Design review of a nanobody against an aldehyde-activating protein

The target was an aldehyde-activating protein from Desulfuromonadales, or possibly one domain of it. The site was a largely hydrophobic surface of strands and loops, and the binder was a 118-residue nanobody. All structures and binding outcomes described here were computed rather than measured.

Target sequence: MSETMTGSCLCGAVTYTISGEVIAAANCHCNTCKKNTGAAFSTLIVVSEDDLHIDDPEKKLVEYRVSDKAVKHFCSKCGTPIYNSHVAFPGFAMVLAGSLDQPCKVAPNTNFFCSRMLPWVNDIADLENFDRLREG

Starting nanobody: QVQLQESGGGLVQAGGSLRLSCAASAADLSTYYVGWYRQAPGKERAAAAAAFPGGSTYAADSVKGRFTISRDNAKNTVYLQMNSLKPEDTAVYYCAAVDPGPGWEPYWGQGTQVTVSS

Predicted complex (target, then binder):
């Protein structure tokens, strides 16, 4: 659409541009997504593979075959997960929203695997909130 | 187990329209991802249009504005309306459905031929 989204791994060795629209955005609460990210859930956006343009001059983007159906793509230098691919969705990439330069431009509207959702996730806004770290 | 049946293909002149149907048995498609893929001779199967859980839809750039995917939950059927057809749209069209449940198991129909003549 009007503005191209970009993203990168933490160390900057792997960068990408998304030239098309974000088709869908969702949170996944399954145990695999938690282990793949080390987070309480994974937030993913779906784009066409044709719209995901990866720049990896140091050849740091590597694959880990999570199962016979699913592949994790991440930076081997810093560990940042970039996108997942799955045989059930040929032609699509599931980009991890935390790797985006503009993560506030996406909002998930779907939660998958709610049976695995950590019970406190619904209460995040009710925790003690600080704009920055707590100072001494 | 989920079974998918495509219908509505055939021969049509360029500029014409067709409506493909994907009907399911043994599953409620309203909560599924449903994608229409096409495979022209000598080419790999590619996504033409898709309906995602949560209501989002996709259409490939080559068909955007011409193809529209829709659901009829009462009939447990997903449609692909194809307008302004071009000879380049000639392909076998496949319906795929994926339960967003624990397996992410894809189910594929047998395909329906669409042939667009000039």
């Amino acid at each position: 659409m009007s503005e191209t989204m970009t993203g990168s791994c933490l160390c900057g060795a792997v960068t990408y541009t998304i030239s098309g629209e974000v088709i869908a955005a969702a949170n996944c609460h399954c145990n695999t997504c938690k282990k793949n990210t080390g987070a309480a859930f994974s937030t993913l956006i779906v784009v066409s593979e044709d719209d995901l343009h990866i720049d990896d001059p140091e050849k740091k983007l590597v694959e880990y075959r999570v199962s016979d159906k699913a592949v994790k793509h991440f930076c081997s230098k810093c560990g940042t997960p970039i996108y997942n691919s799955h045989v059930a969705f040929p032609g699509f990439a599931m980009v991890l929203a935390g790797s985006l330069d503009q993560p506030c431009k996406v909002a998930p509207n779907t939660n998958f695997f709610c049976s695995r959702m950590l019970p406190w996730v619904n209460d995040i806004a009710d925790l003690e909130n600080f704009d920055r770290l707590r100072e001494g | 187990q989920v079974q998918l049946q495509e219908s509505g293909g055939g021969l049509v002149q360029a500029g014409g329209s067709l409506r493909l149907s994907c009907a399911a048995s043994a599953a409620d498609l309203s909560t599924y991802y449903v994608g229409w893929y096409r495979q022209a001779p000598g080419k790999e199967r590619a996504a033409a249009a898709a309906a995602f859980p949560g209501g989002s839809t996709y259409a490939a750039d080559s068909v955007k504005g011409r193809f529209t995917i829709s659901r009829d939950n009462a009939k447990n059927t997903v449609y692909l309306q194809m307008n302004s057809l071009k000879p380049e749209d000639t392909a076998v069209y496949y319906c795929a459905a994926v339960d967003p449940g624990p397996g992410w198991e894809p189910y594929w129909g047998q395909g329906t031929q669409v042939t667009v003549s000039s």

Numbering runs sequentially along each chain and follows no antibody scheme. In the starting model, the binder's CDR2 lay against target Ile23, Ala24, Val46, Phe92 and Phe112, while CDR3 reached target Lys69, Ala88, Phe89, Phe112 and Phe113. Binder Tyr33 in CDR1 and Tyr37 and Ala47 in the framework met target Phe89, Pro90 and Phe92, respectively. Each variant was made from the running best, initially this design, and compared with it.

The variant carrying Y58H in CDR2 and W104F in CDR3 was predicted to engage the target far less strongly than the running best did. Binder Tyr58 had rested on target Ile23 and Phe92, and binder Trp104 on target Phe89, Phe112 and Phe113. With both rings made smaller, no reliable complex emerged, and the substitutions' effects could not be separated.

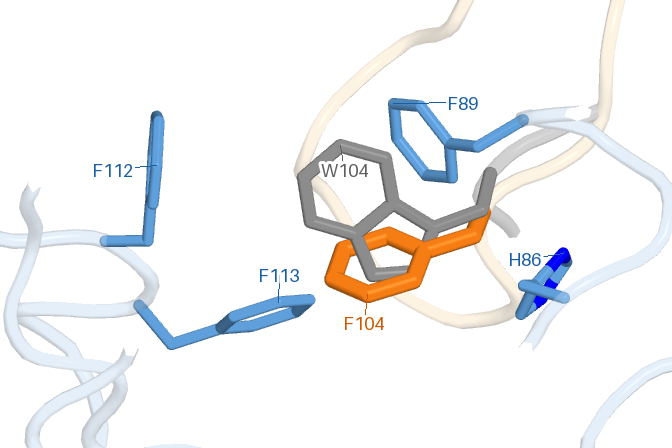
W104F is shown near target His86, Phe89, Phe112 and Phe113, with the old side chain gray, the new one orange and target residues blue. Each close-up shows one of several predicted models, with close polar atoms joined by dashes; the text goes by what most predictions agree on, which may be fewer bonds.

The computed verdict on G54K in CDR2 was reduced binding. Like the glycine, the lysine only grazed target Asn109 and Thr110. Meanwhile binder Phe52 lost contact with target Phe92, and binder Pro53 with target Phe112, suggesting that the loop shifted when it gave up glycine's backbone freedom.

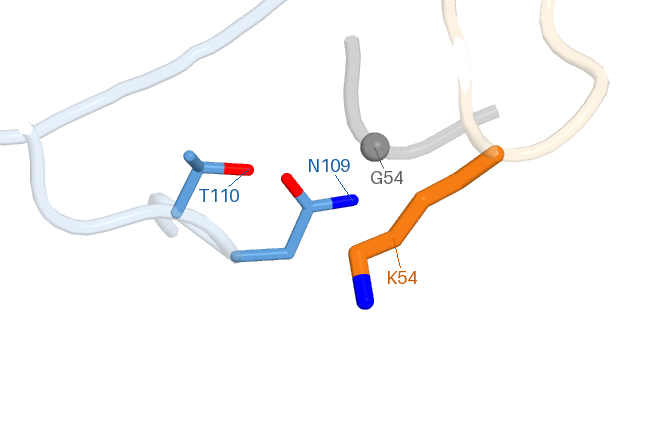
G54K is shown with target Asn109 and Thr110.

For Y58D, the prediction in short was much worse binding. The binder could no longer be placed with confidence. Aspartate is short and costly to remove from water, so it was probably a poor replacement for a ring covering target Ile23 and Phe92.

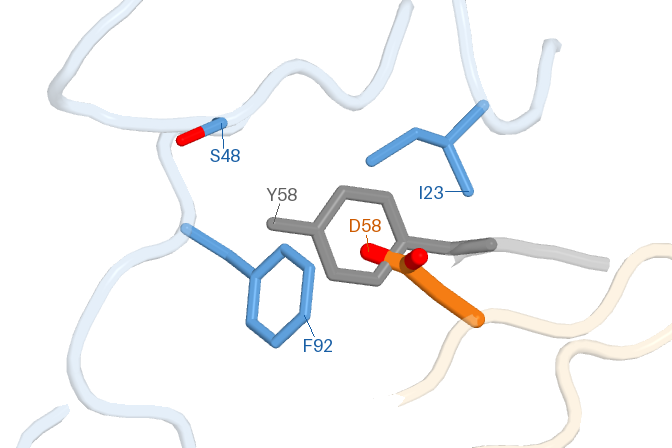
Y58D is shown with target Ile23, Ser48 and Phe92.

S56I in CDR2 was expected to leave the binder far less able to bind. Binder Ser56 had touched target Ala24 and hydrogen-bonded to the backbone of target Ile23. The variant gave no dependable pose, perhaps because isoleucine has no hydroxyl to offer that backbone.

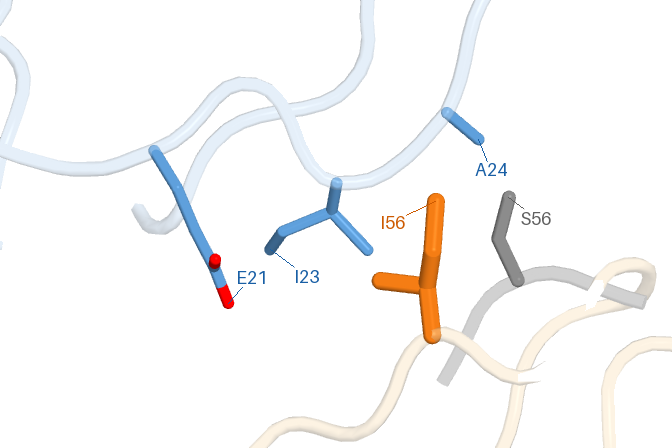
S56I is shown with target Glu21, Ile23 and Ala24.

In silico, the W104L variant's affinity improved over the running best. The leucine gave up the tryptophan's contacts with target Phe89, Phe112 and Phe113 and settled against target His86. Binder Gly103 gained a backbone hydrogen bond to target Lys69, although binder Phe52 drew away from target Ala24 and binder Pro100 from target Phe112. The smaller side chain may have let CDR3 sit more comfortably, outweighing the lost aromatic contacts. W104L was carried forward.

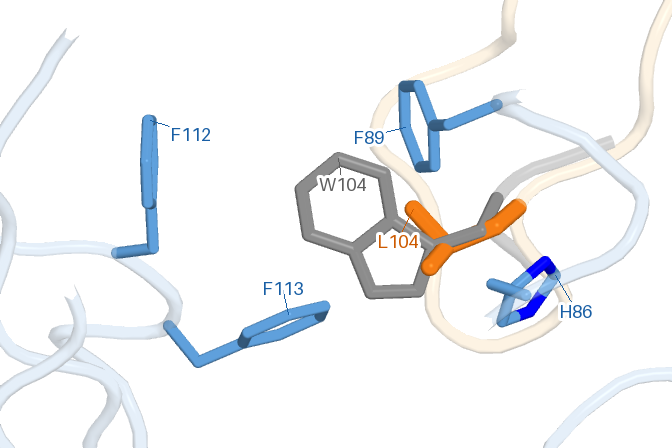
W104L is shown with target His86, Phe89, Phe112 and Phe113.

In the modelled complex, the variant with G54Y in CDR2 and G101R in CDR3 bound less favorably than the running best. The tyrosine reached target Thr110 and Phe112, while the arginine, like the glycine before it, only brushed target Phe113. Binder Pro102 gained contact with that phenylalanine, but binder Pro53 left target Phe112 and binder Gly103 lost its bond to target Lys69. The new contacts apparently did not repay these losses, and either substitution could have been responsible.

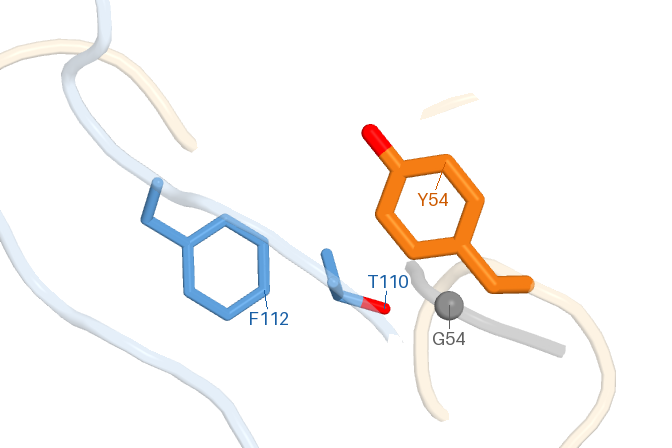
G54Y is shown with target Thr110 and Phe112.

The P106L variant, altered in CDR3, was predicted to engage the target about as strongly as the running best did. The leucine kept the proline's contact with target Ala88 and extended to target Pro90. The extra hydrophobic contact brought no clear benefit, and the running best kept its proline.

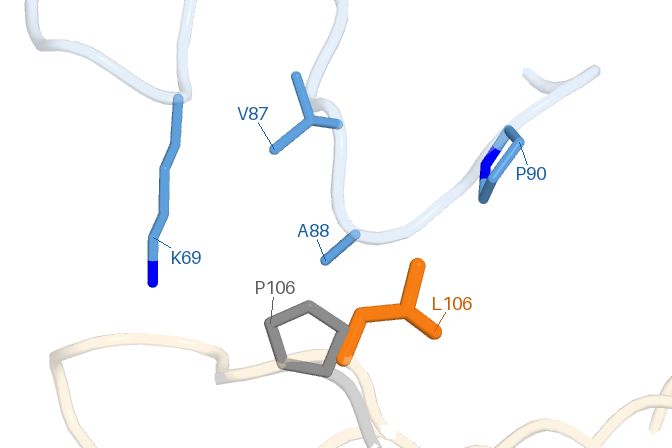
P106L is shown with target Lys69, Val87, Ala88 and Pro90.

The modelled verdict on S56W was reduced binding. The tryptophan spread over target Ile23, Ala24, Ala25 and Asn109 and hydrogen-bonded to the asparagine, but the serine's bond to the target Ile23 backbone disappeared. Binder Trp108 gained target Pro90, while binder Tyr58 lost a contact with target Ser48. Isoleucine and tryptophan both lacked the serine's hydroxyl, which pointed to that bond as valuable, and the tryptophan's new contacts may explain its milder decline.

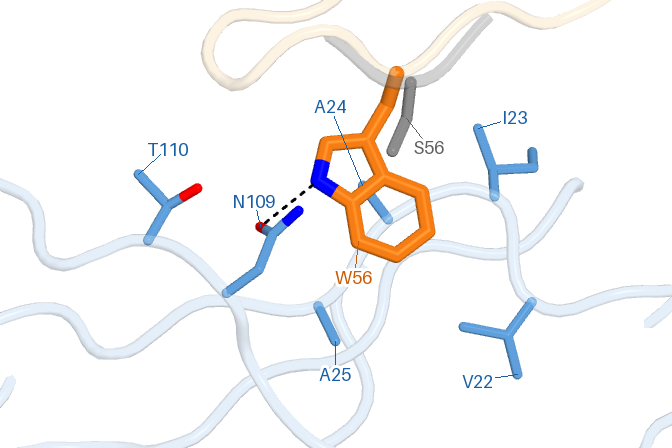
S56W is shown with target Ile23, Ala24, Ala25 and Asn109.

For Y33I in CDR1 together with F52L in CDR2, the forecast was much worse binding. Binder Tyr33 had leaned on target Phe89, and binder Phe52 on target Ile23, Val46 and Phe92. Both replacements were hydrophobic, yet no convincing complex formed. A flat ring probably mattered at one or both positions.

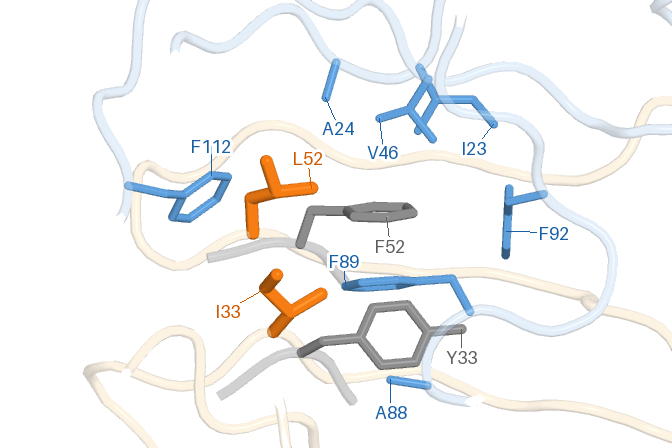
Y33I and F52L are shown with target Ile23, Val46, Phe89 and Phe92.

P106V was expected to leave the binder far less able to bind. The valine touched target Ala88 just as the proline had, so the contacts did not explain the drop. Since leucine was tolerated, one possibility is that valine's branching next to the backbone suited this part of CDR3 poorly.

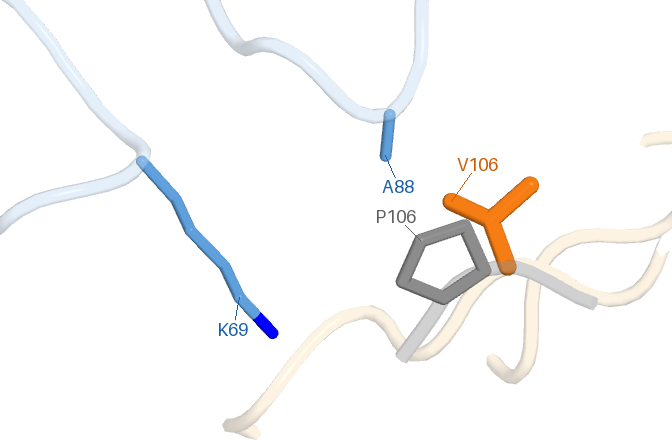
P106V is shown with target Lys69 and Ala88.

With G54P in CDR2 and G103D in CDR3, computed affinity declined relative to the running best. Position 54 still only skimmed target Asn109 and Thr110. The aspartate formed no salt bridge with target Lys69, merely brushing it and target His86, and the glycine's backbone hydrogen bond was gone. Binder Ser56 also lost target Ala24, while binder Trp108 gained target Pro90. Either glycine may have been needed for the shape of its loop.

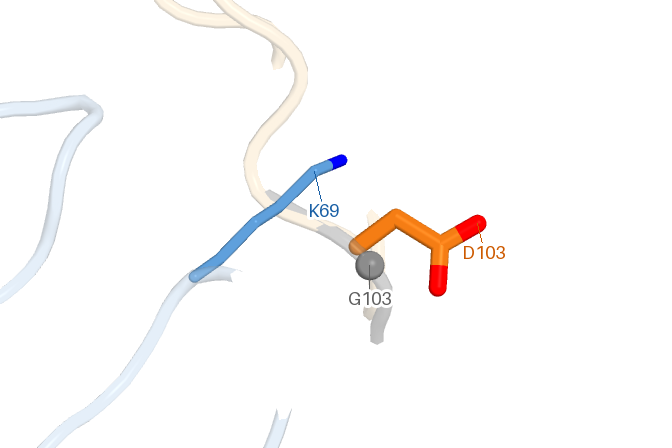
G103D is shown with target Lys69.

In the modelled complex, the P53K variant bound far less favorably than the running best. The proline in CDR2 had rested against target Phe112, whereas the lysine found no lasting partner. Binder Trp108 picked up target Pro90, but that seemingly could not make up for trading a hydrophobic contact for an unpaired charge.

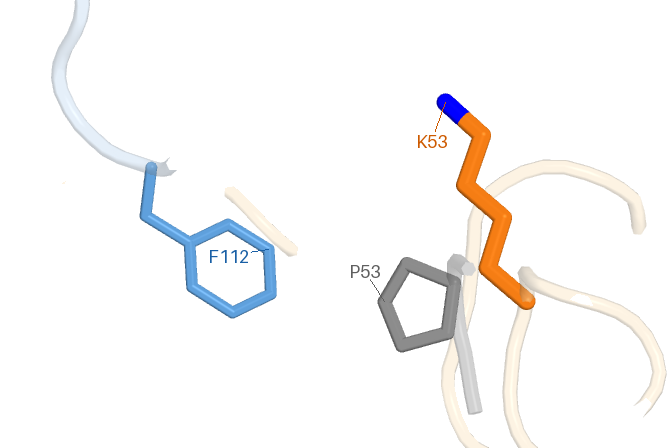
P53K is shown with target Phe112.

The F52E variant was predicted to engage the target far less strongly than the running best did, and it yielded no trustworthy pose. This substitution isolated binder Phe52. Replacing its ring with a carboxylate presumably left the nonpolar patch of target Ile23, Val46 and Phe92 without a suitable partner.

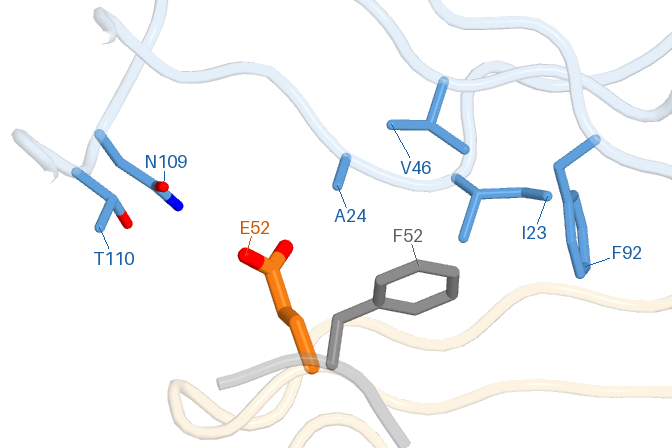
F52E is shown with target Ile23, Val46 and Phe92 and their neighbors.

The computed verdict on P53W with P106L was improved binding. The tryptophan kept the proline's contact with target Phe112 and added target Val46, Phe89 and Thr110, while the leucine again spanned target Ala88 and Pro90. P106L alone had made little difference to the same running best, so the gain most likely came from the broad indole ring filling hydrophobic space that proline could not reach. Both substitutions were carried forward.

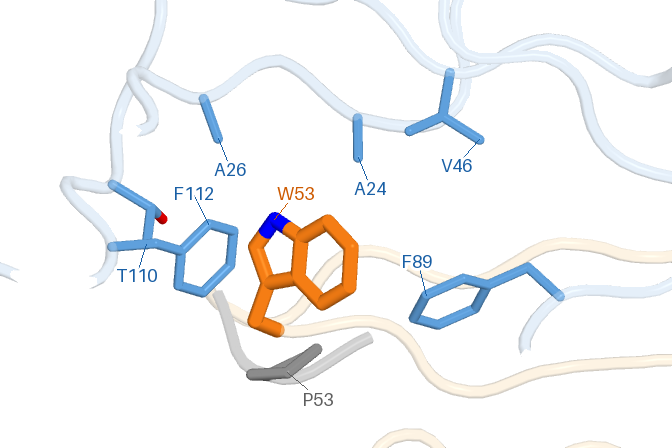
P53W is shown with target Val46, Phe89, Thr110 and Phe112.

For W53V with L104W, the prediction in short was worse binding. The valine held none of the tryptophan's contacts with target Val46, Phe89, Thr110 and Phe112. The restored binder Trp104 touched target Phe89 and Phe113 as well as His86. Each substitution removed a residue from an earlier improvement, so both may have contributed, and a large ring in CDR3 did not appear to replace the one lost from CDR2.

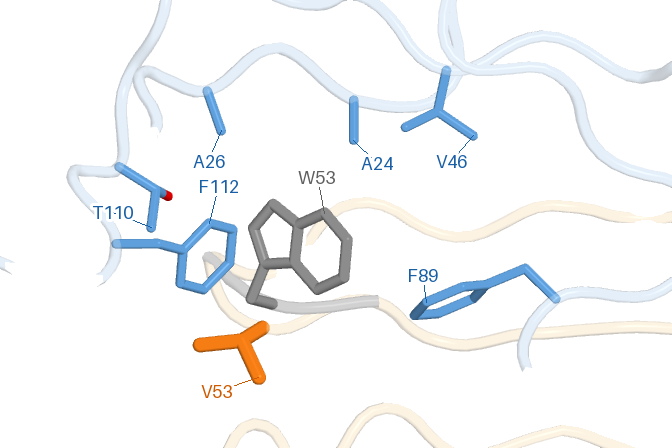
W53V is shown with target Val46, Phe89, Thr110 and Phe112.

P100E with L106I, both in CDR3, was expected to leave the binder less able to bind. Binder Pro100 had only grazed target Phe113, and the glutamate made no persistent contact. The isoleucine met target Ala88 and Pro90 as the leucine had. These small changes did not account for the decline, though the loss of proline's rigidity or isoleucine's valine-like branching might.

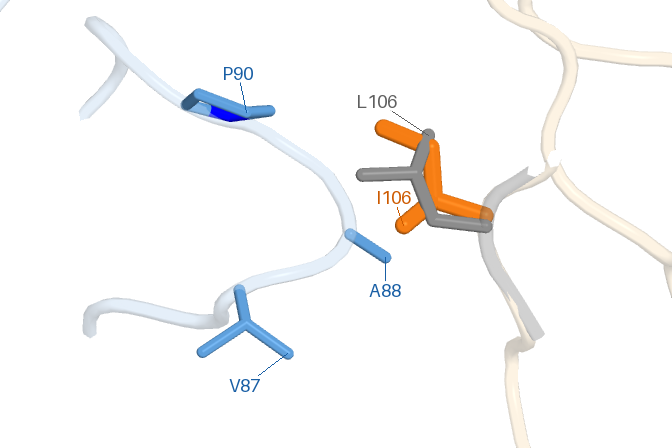
L106I is shown with target Val87, Ala88 and Pro90.

In silico, the affinity of the variant with F52H and Y58L fell far below that of the running best. Binder Phe52 had covered target Ile23, Ala24, Val46 and Phe92, and binder Tyr58 had covered target Ile23, Ser48 and Phe92. With a smaller, more polar ring at one position and no ring at the other, the pose became uncertain. Neither substitution could be singled out, but the result fitted a need for large aromatics here.

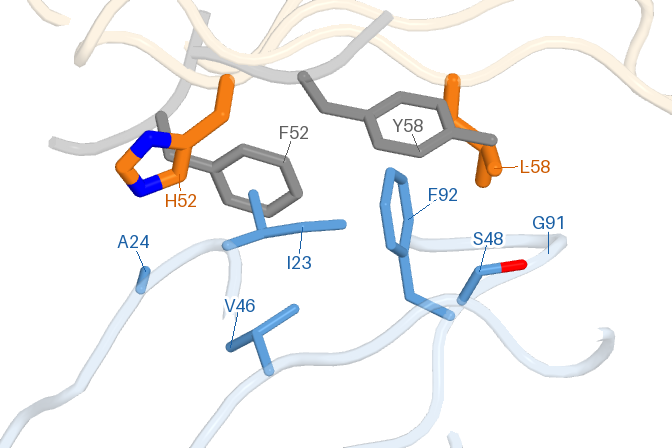
F52H and Y58L are shown with target Ile23, Val46, Ser48 and Phe92.

In the modelled complex, the Y58K variant bound far less favorably than the running best. The lysine kept target Ile23, reached target Glu21 and formed a salt bridge with target Asp51, but it left target Ser48 and Phe92. Binder Ala50 gained target Phe92, and binder Ser56 lost target Ala24. An exposed salt bridge was apparently worth much less than the tyrosine ring.

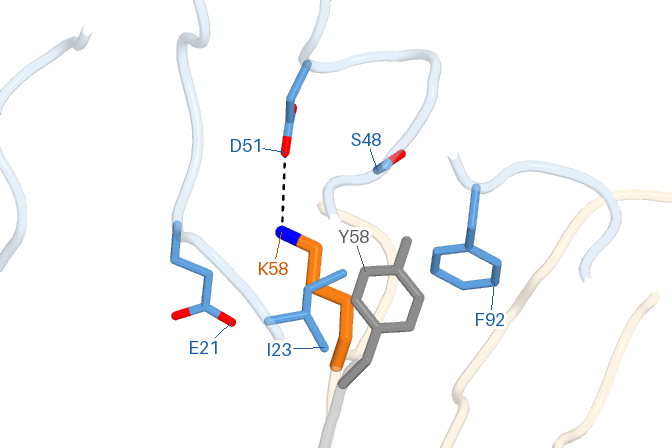
Y58K is shown with target Glu21, Ile23, Ser48, Asp51 and Phe92.

The best design overall carried P53W, W104L and P106L. It was predicted to bind far better than the starting nanobody, with moderate confidence in the modelled interface.

Final nanobody: QVQLQESGGGLVQAGGSLRLSCAASAADLSTYYVGWYRQAPGKERAAAAAAFWGGSTYAADSVKGRFTISRDNAKNTVYLQMNSLKPEDTAVYYCAAVDPGPGLELYWGQGTQVTVSS

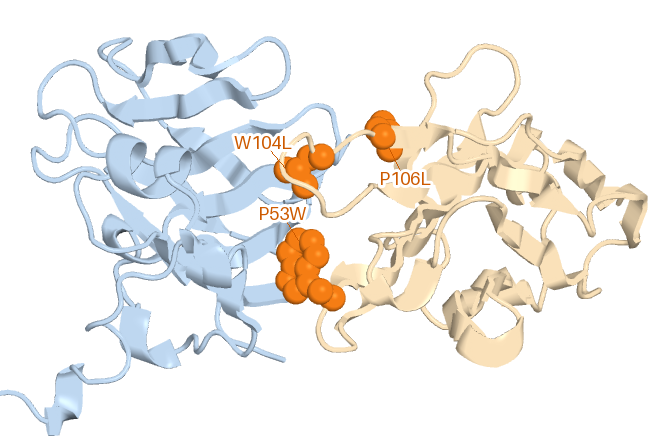
The whole final complex is shown with the target pale blue, the binder pale orange and the side chains that differ from the start as orange spheres.

The predictions favored a binder that covered this target's hydrophobic face with CDR2 aromatics: Phe52 and Tyr58 around target Ile23 and Phe92, and Trp53 across target Val46, Phe89, Thr110 and Phe112. They also favored a small hydrogen-bonding serine at binder position 56, facing the target Ile23 backbone, and glycine at 54. In CDR3 they preferred leucine to tryptophan at 104, beside target His86, and accepted proline or leucine at 106, beside target Ala88.

Binder Gly103 and Glu105 held target Lys69 through a backbone hydrogen bond and a salt bridge, while binder Tyr33, Tyr37, Ala47 and Val98 covered the target stretch from Ala88 to Phe92. None of these was varied alone, so their individual worth remained unknown. Binder Asp61 lay near the like-charged target Asp51, a possible repulsion that went untested.

The predictions argued against charged residues at binder positions 52, 53 and 58, bulky hydrophobic residues at 56, and valine, and possibly isoleucine, at 106. Added contacts generally did not pay when they cost a CDR2 ring or a hydrogen bond involving the backbone.